# Nanobody design against a Rhabditina GOLD domain-containing protein

A proline, in a loop just beyond a strand bearing a phenylalanine and a tyrosine, marked the site on this GOLD domain-containing protein from Rhabditina. All structures were models, and binding effects were predicted from their interfaces rather than measured.

Target: EIADRLSAKRDPIHSSKYWTPDDLAPAVSNLTRVNIPAGRKMNISFVLKSTSPAHFVINRYGNRTYGMSILYSSSQDPSIDTSEMVDWSPFFEYPSMPTVDRMRERAPGPGVYRVVFHNETAWIRSLDVCYRVVFEDDNG

Starting nanobody: QVQLQESGGGLVQAGGSLRLSCAASGSIADFVTVGWYRQAPGKQREFVAISNKVNTNYAGSVKGRFTISRDNAKNTVYLQMNSLEPEDTAVYYCNVDDGFPDYWGQGTQVTVSA

Predicted complex (target, then binder):
């Protein structure tokens, strides 16, 4: 028993061995797919009209490391200039997860939420990302 | 080949603190990114904290309460969790990667009681 417990503490070297499938994650095929050419970025805007407390939830997947940031403005105009928006979720280069990666943020309120996928530093390779944004009501 | 083992989980009352450790059996100095993820029963696994050599980011629900760090000399990644809430109850997983997140631990349970 003790030897079995010590053996059961074996190294999680192989991610597939210790990466339990997440049955609640959406399939990548159910997300919106975009391709961002080398040297470019892509803006995608979402408008929250409700004043009720909510969470901004993004399910995301990249076929390799991908850059992402999220900007916010209380403006209701989805064409608002990016320079007038605040950096709400700062730029970070996220790893390509084995399954869809969920990021959940408390929404600051109604307004425009602009997801930016970044591929500006790439010389040659385009970037494939998939995403789905949902505003989840705190009522469930 | 890198092996990861999380530790430091346990039962704690709301408002309390825990420090999670993720010890690597090989060098982590060359890995660009380290991260923490969590999965509560019946919920999708979700992002908690991530750090590369330049930047750090947190899920909004933990920002200001949790701090990710690494000690390359000890090949260890940490998650300092302060002001814990019952909704922080989950299994916490660490990850290190080099462009692909191939290295994961078995997870450590954190339970926060009211």

Numbering ran sequentially along each chain, not by an antibody scheme. The binder's CDR2 lay against target F92 and Y94, its CDR3 against the proline, P95, and its framework against target W19, M97 and R102. Each trial mutated the incumbent, the best binder so far.

Trial 1. V54S changed a CDR2 residue with no steady contact. In CDR3, P101E replaced a proline resting on target residues P95 to P98, and D102Y an aspartate grazing target I13, H14 and S15. The predicted call was enhanced binding, and all three were kept. The pose shifted, with S54 and E101 holding no contact while Y102 met target P95 and hydrogen-bonded to the S96 backbone. The tyrosine may have taken over part of the proline's role, though no mutation was isolated.

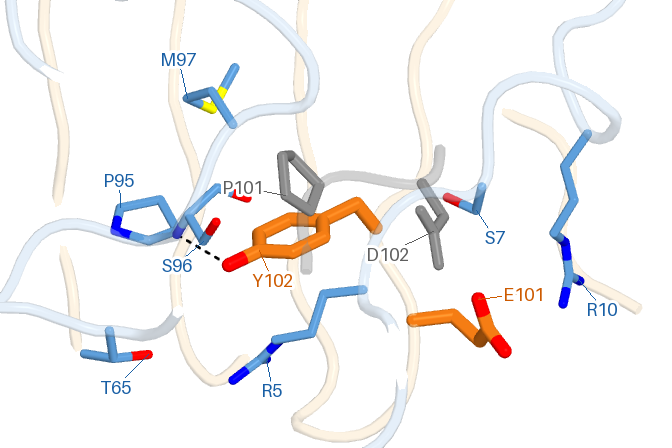
D102Y and P101E near target P95, S96 and M97, with old side chains gray, new ones orange and target residues blue. Throughout, dashed lines are the polar contacts of just the one model drawn; the text counts only contacts that most of the models share.

Trial 2. D97E lengthened a CDR3 residue that brushed target P95, and Y102H replaced the tyrosine on target P95 and S96. With both in place, predicted binding was far weaker than the incumbent's. In a shifted pose, H102 touched target T65 and P95 without the hydrogen bond, and the framework lost its bonds to target D22. E97 lay near target E93, so repulsion may have contributed.

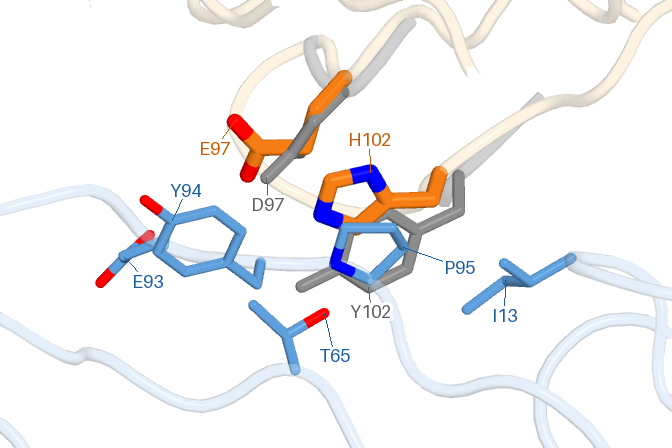
Y102H and D97E near target T65, E93 and P95, with the old binder laid onto the new pose.

Trial 3. N55S and T56N altered CDR2 residues that respectively rested on and grazed target F92, while Y103D replaced a CDR3 residue without steady contact. In this variant, the binder's predicted hold was far weaker. No reliable pose emerged, leaving the cause open, although the shorter serine may have covered F92 less well.

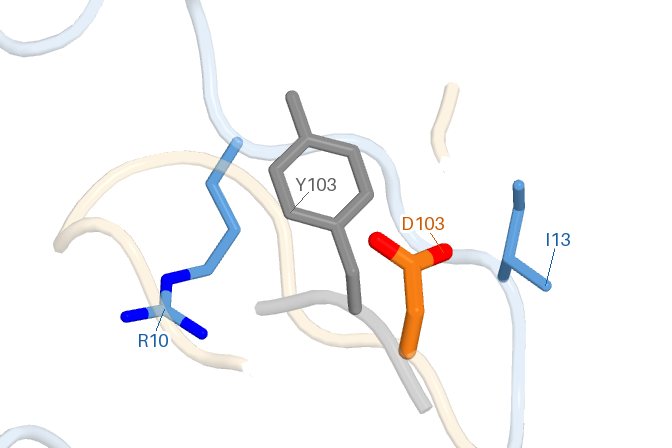
Y103D with target R10 and I13.

Trial 4. I50D and N52D changed two CDR2 residues lying on target F92, with I50 also reaching Y94 and P95. Y103F changed the tyrosine that lacked a steady partner. Once they were introduced, the modelled interaction weakened sharply. The binder could not be placed with confidence, plausibly because two carboxylates would shed water for little return against a hydrophobic patch.

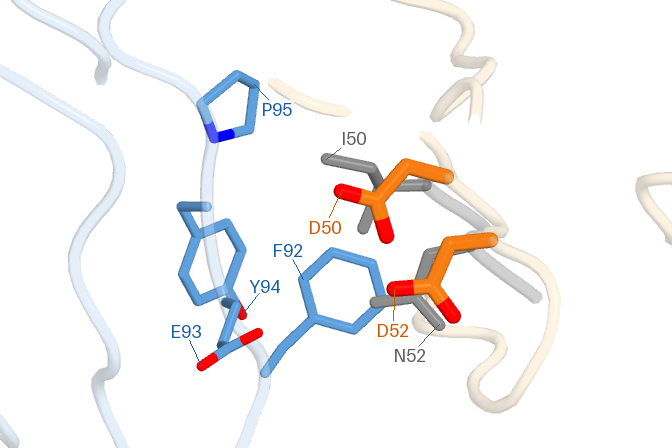
I50D and N52D near target F92, Y94 and P95, with the variant laid onto the earlier design's pose.

Trial 5. T33D changed a CDR1 residue on target P95, I50V shortened the isoleucine spanning target F92, Y94 and P95, and N55A trimmed another F92 contact. The set seemed strongly unfavorable to predicted binding. D33 and V50 both lost P95, and A55 only skimmed F92. Thinner coverage of the patch was the likely cost.

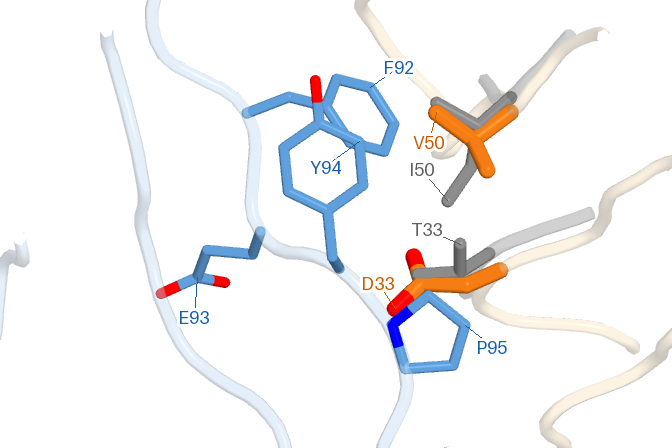
I50V and T33D near target F92, Y94 and P95.

Trial 6. F100Y and Y103R changed CDR3 residues, the first grazing target R5 and the second without steady contact. The predicted call was little change in binding, and the incumbent stayed. Y100 had no lasting partner and R103 only brushed target I13, suggesting that both sat at the interface's margin.

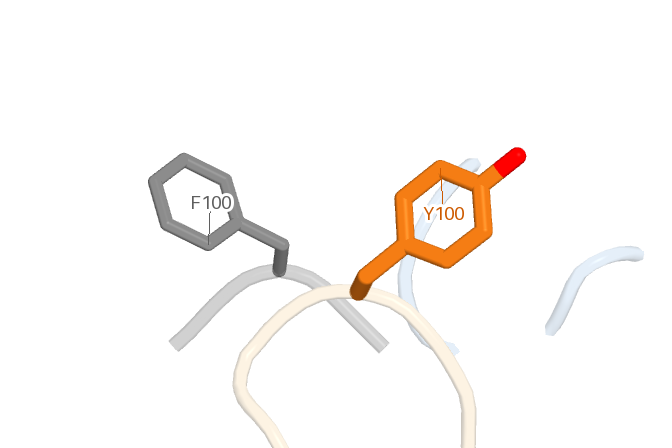
F100Y, with no target residue close enough to draw.

Trial 7. I50L altered the branching of the residue on target F92, Y94 and P95, while Y102I replaced the tyrosine on target P95 and S96. With these in place, binding was predicted to be much weaker. There was no dependable pose. Isoleucine could not supply the side-chain hydrogen bond, and leucine may have fitted poorly, but the effects were not separated.

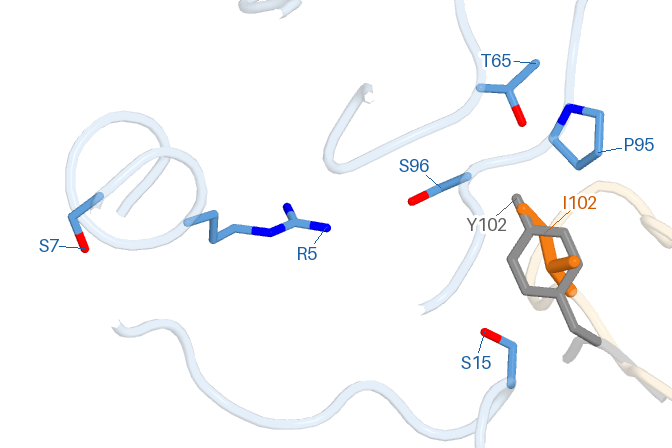
Y102I near target T65, P95 and S96.

Trial 8. E101G and Y103W replaced two CDR3 residues with no steady contact. In this variant, the computed hold was stronger, and both were carried forward. W103 settled against target I13 and G101 grazed it, although binder W104 lost target Y18. The broad indole probably added hydrophobic contact, and glycine may have let the loop accommodate it.

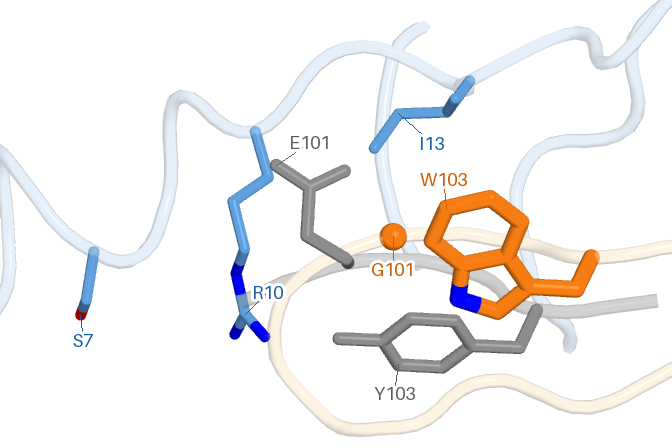
Y103W and E101G near target R10 and I13.

Trial 9. N52D changed the asparagine on target F92, while G101A and W103Y changed the pair beside target I13. Once these were made, the predicted interaction weakened greatly. No credible pose was found. As in trial 4, a charge beside F92 was a suspect, but so was the altered CDR3.

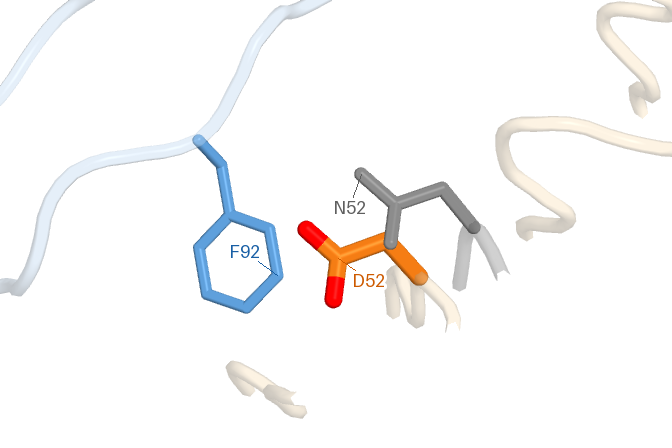
N52D with target F92.

Trial 10. N52S shortened the same F92 contact. In CDR3, D97R reversed a charge lightly touching target R10 and T65, and D98L replaced a residue without steady contact. The combination appeared highly unfavorable to modelled binding. The pose was unresolved, so repulsion from R10 and reduced cover of F92 remained conjectures.

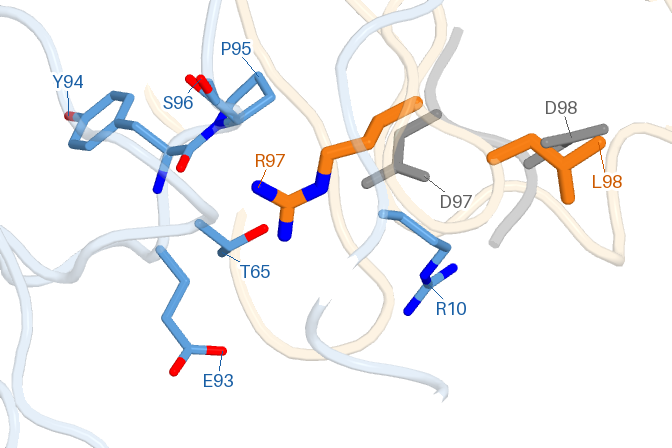
D97R and D98L near target R10, T65 and E93, with the variant laid onto the earlier design's pose.

Trial 11. A59D changed a CDR2 residue grazing target E105, and G101I enlarged the glycine near target I13. The prediction was greatly reduced binding. D59 hydrogen-bonded to the target R104 backbone and I101 lay against I13, but binder G60 lost its bond to E105 and binder Y93 left target T20. Those losses, or strain in CDR3, may have outweighed the gains.

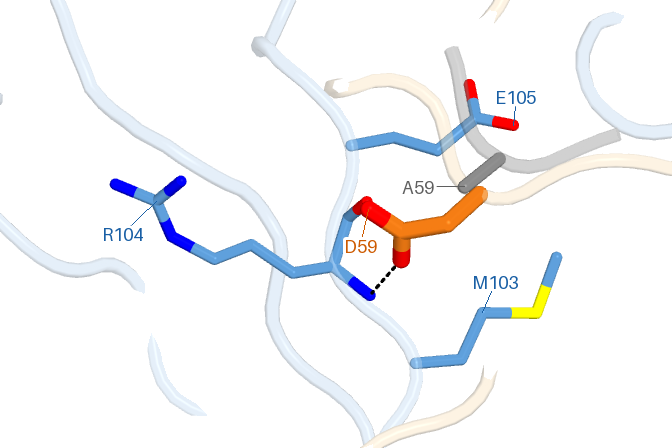
A59D with target M103, R104 and E105.

Trial 12. T56S and Y58S shrank CDR2 residues that brushed target F92 and E105 respectively. Y102D replaced the tyrosine, which by then touched target P12, P95 and S96 and hydrogen-bonded to T65. With these in place, predicted binding was stronger, and the variant became the incumbent. D102 kept T65 and P95, so a ring was evidently not required there. Binder N57 gained a hydrogen bond to target E105, while binder N55 and Y37 reached target P90 and P95 respectively. The smaller serines may have let CDR2 seat more closely.

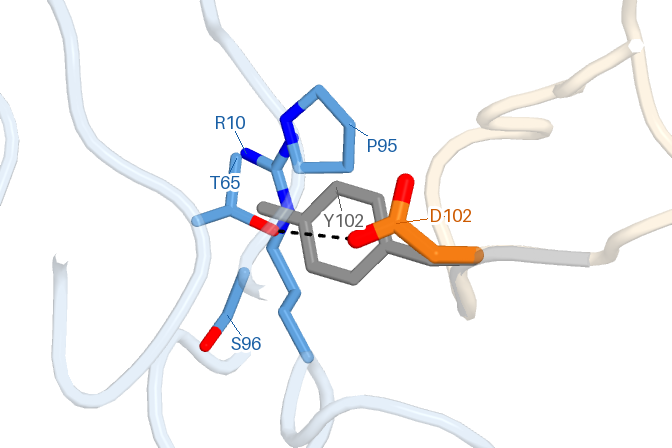
Y102D near target T65 and P95, with the old binder laid onto the new pose.

Trial 13. S56P and S58V changed the serines skimming target F92 and E105, and N95H changed a CDR3 residue on target P95. In this variant, the predicted hold was much weaker. All three kept similar contacts, but binder Q44, E46 and N55 lost contacts with target V100, R102 and P90 respectively. A stiffer CDR2 or bulkier histidine may have unsettled the fit.

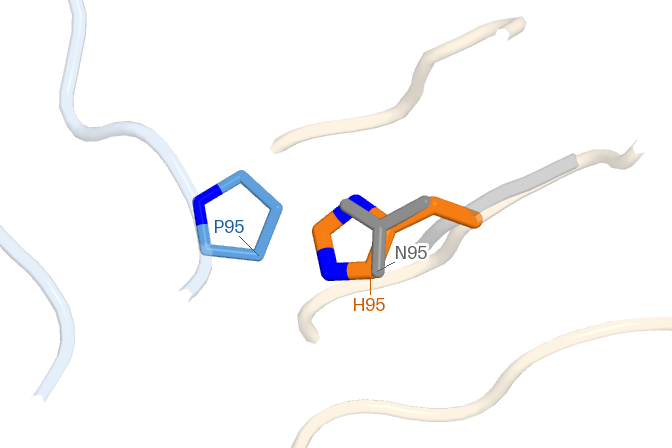
N95H with target P95.

Trial 14. S56P, at the edge of target F92, was paired with G101E, whose glycine grazed target K9. Once both were introduced, the computed interaction weakened markedly. The pose moved and E101 hydrogen-bonded to target H14, while CDR2 lost target S89 and P90. An earlier incumbent had tolerated E101, so suspicion fell more on the proline.

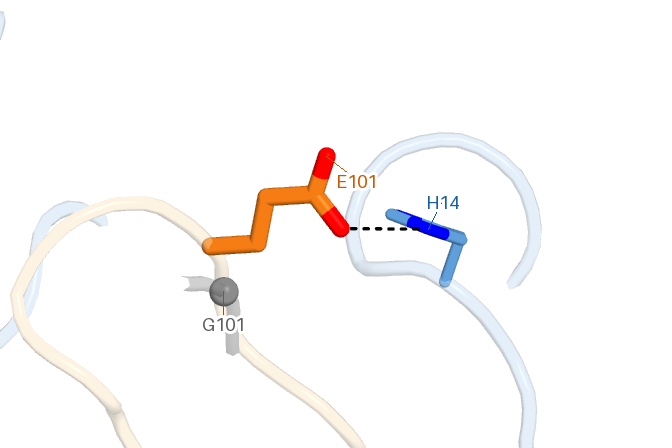
G101E with target H14, with the old binder laid onto the new pose.

Trial 15. N52S shortened the contact with target F92, and G101P replaced the glycine near target K9. D97K reversed an aspartate that formed a salt bridge with target R10 despite lying near E93. The set seemed very unfavorable to predicted binding. In a shifted pose, S52 only grazed F92, K97 met target P95 and P101 met target H14. Losing the salt bridge and loosening the contact with F92 probably both mattered.

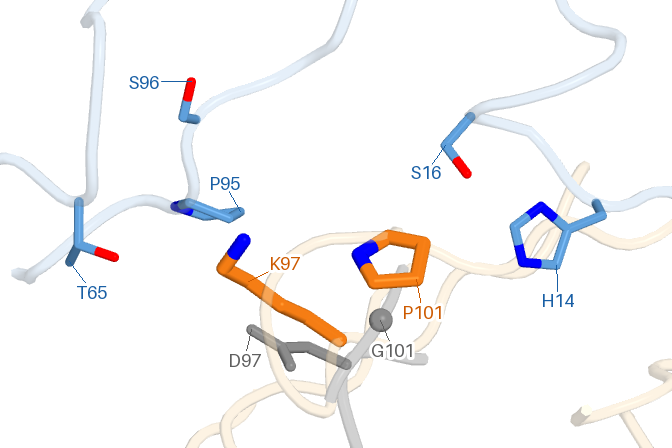
D97K and G101P near target H14 and P95, with the old binder laid onto the new pose.

Trial 16. V32D changed a CDR1 residue brushing target R5, and D98E lengthened one with no steady contact. The predicted call was reduced binding. Neither new residue held a target contact, and the contacts did not explain the decline.

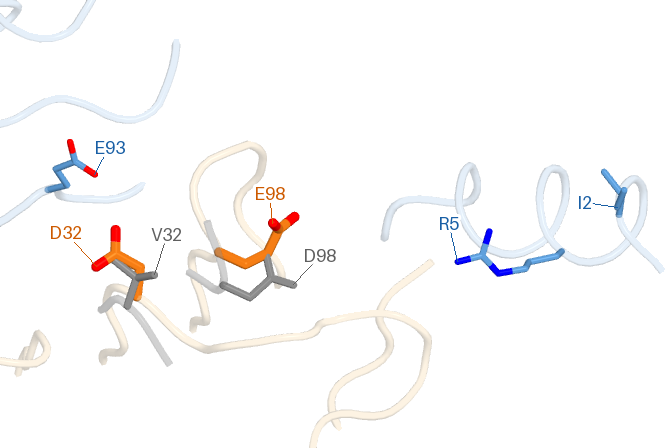
V32D and D98E with target I2, R5 and E93.

Trial 17. G99Y and F100K changed CDR3 residues grazing target R5 and target K9 and R10 respectively. D102E lengthened the aspartate on target T65 and P95. With all three in place, modelled binding was weaker. The pose shifted, Y99 had no partner and K100 skimmed target D11. E102 traded T65 and P95 for target P98, perhaps because its reach no longer suited the hydrogen bond.

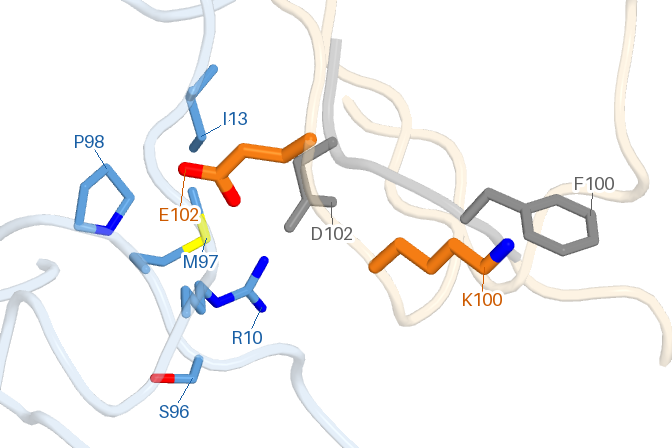
D102E and F100K near target R10 and P98, with the old binder laid onto the new pose.

Trial 18. S51D changed a CDR2 residue just touching target F92, and F100S removed the ring near target K9 and R10. In this variant, the predicted hold was far weaker. D51 still grazed F92 and S100 had no contact, while a shift in pose cost CDR2 target P90 and E105. Charge beside the aromatic patch was again a possible cause.

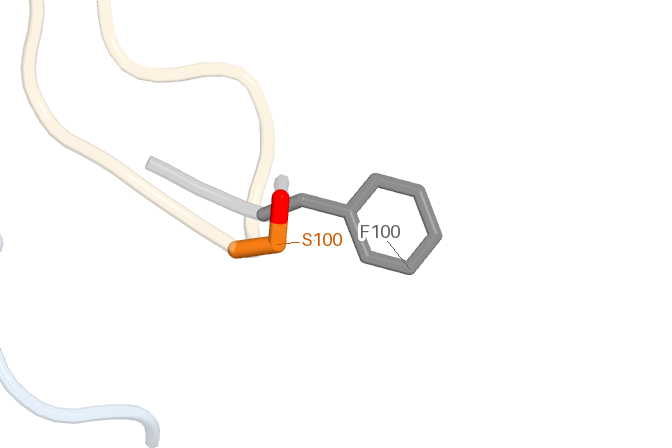
F100S with the old binder laid onto the new pose and no target residue close enough to draw.

The best design came from trial 12 and differed from the start by V54S, T56S, Y58S, P101G and Y103W. It had a confidently modelled interface and was predicted to bind far better than the starting nanobody.

Final nanobody: QVQLQESGGGLVQAGGSLRLSCAASGSIADFVTVGWYRQAPGKQREFVAISNKSNSNSAGSVKGRFTISRDNAKNTVYLQMNSLEPEDTAVYYCNVDDGFGDWWGQGTQVTVSA

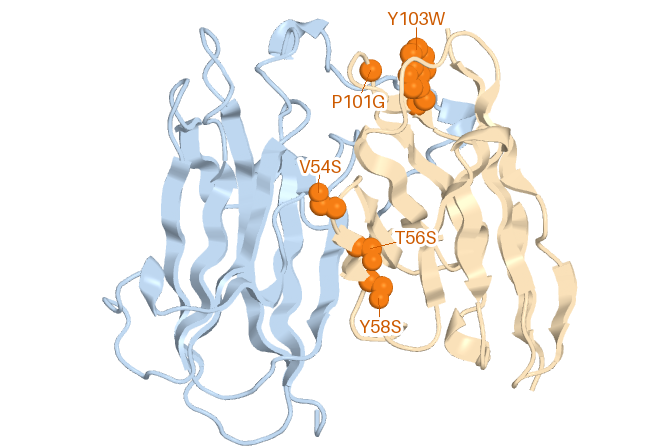
The final complex, with the target pale blue, the binder pale orange and side chains that differ from the start as orange spheres.

The predictions favored uncharged cover of target F92 and Y94 by binder I50, N52 and N55, with small serines at 56 and 58 and N57 bonding to target S89 and E105. In CDR3 they favored N95 on target P95, a short acid at 97 for target R10, a hydrogen-bonding residue at 102 for target T65, and glycine at 101 beside a tryptophan on target I13. Framework residues Y37, Q44, R45, E46, F47 and W104 carried much of the rest, around target W19, D22, M97 and R102, but were never mutated.

The predictions disfavored variants with acids or shortened contact residues facing F92, proline at 56, or a positive charge at 97. Because mutations always came in groups, these preferences remained inferences.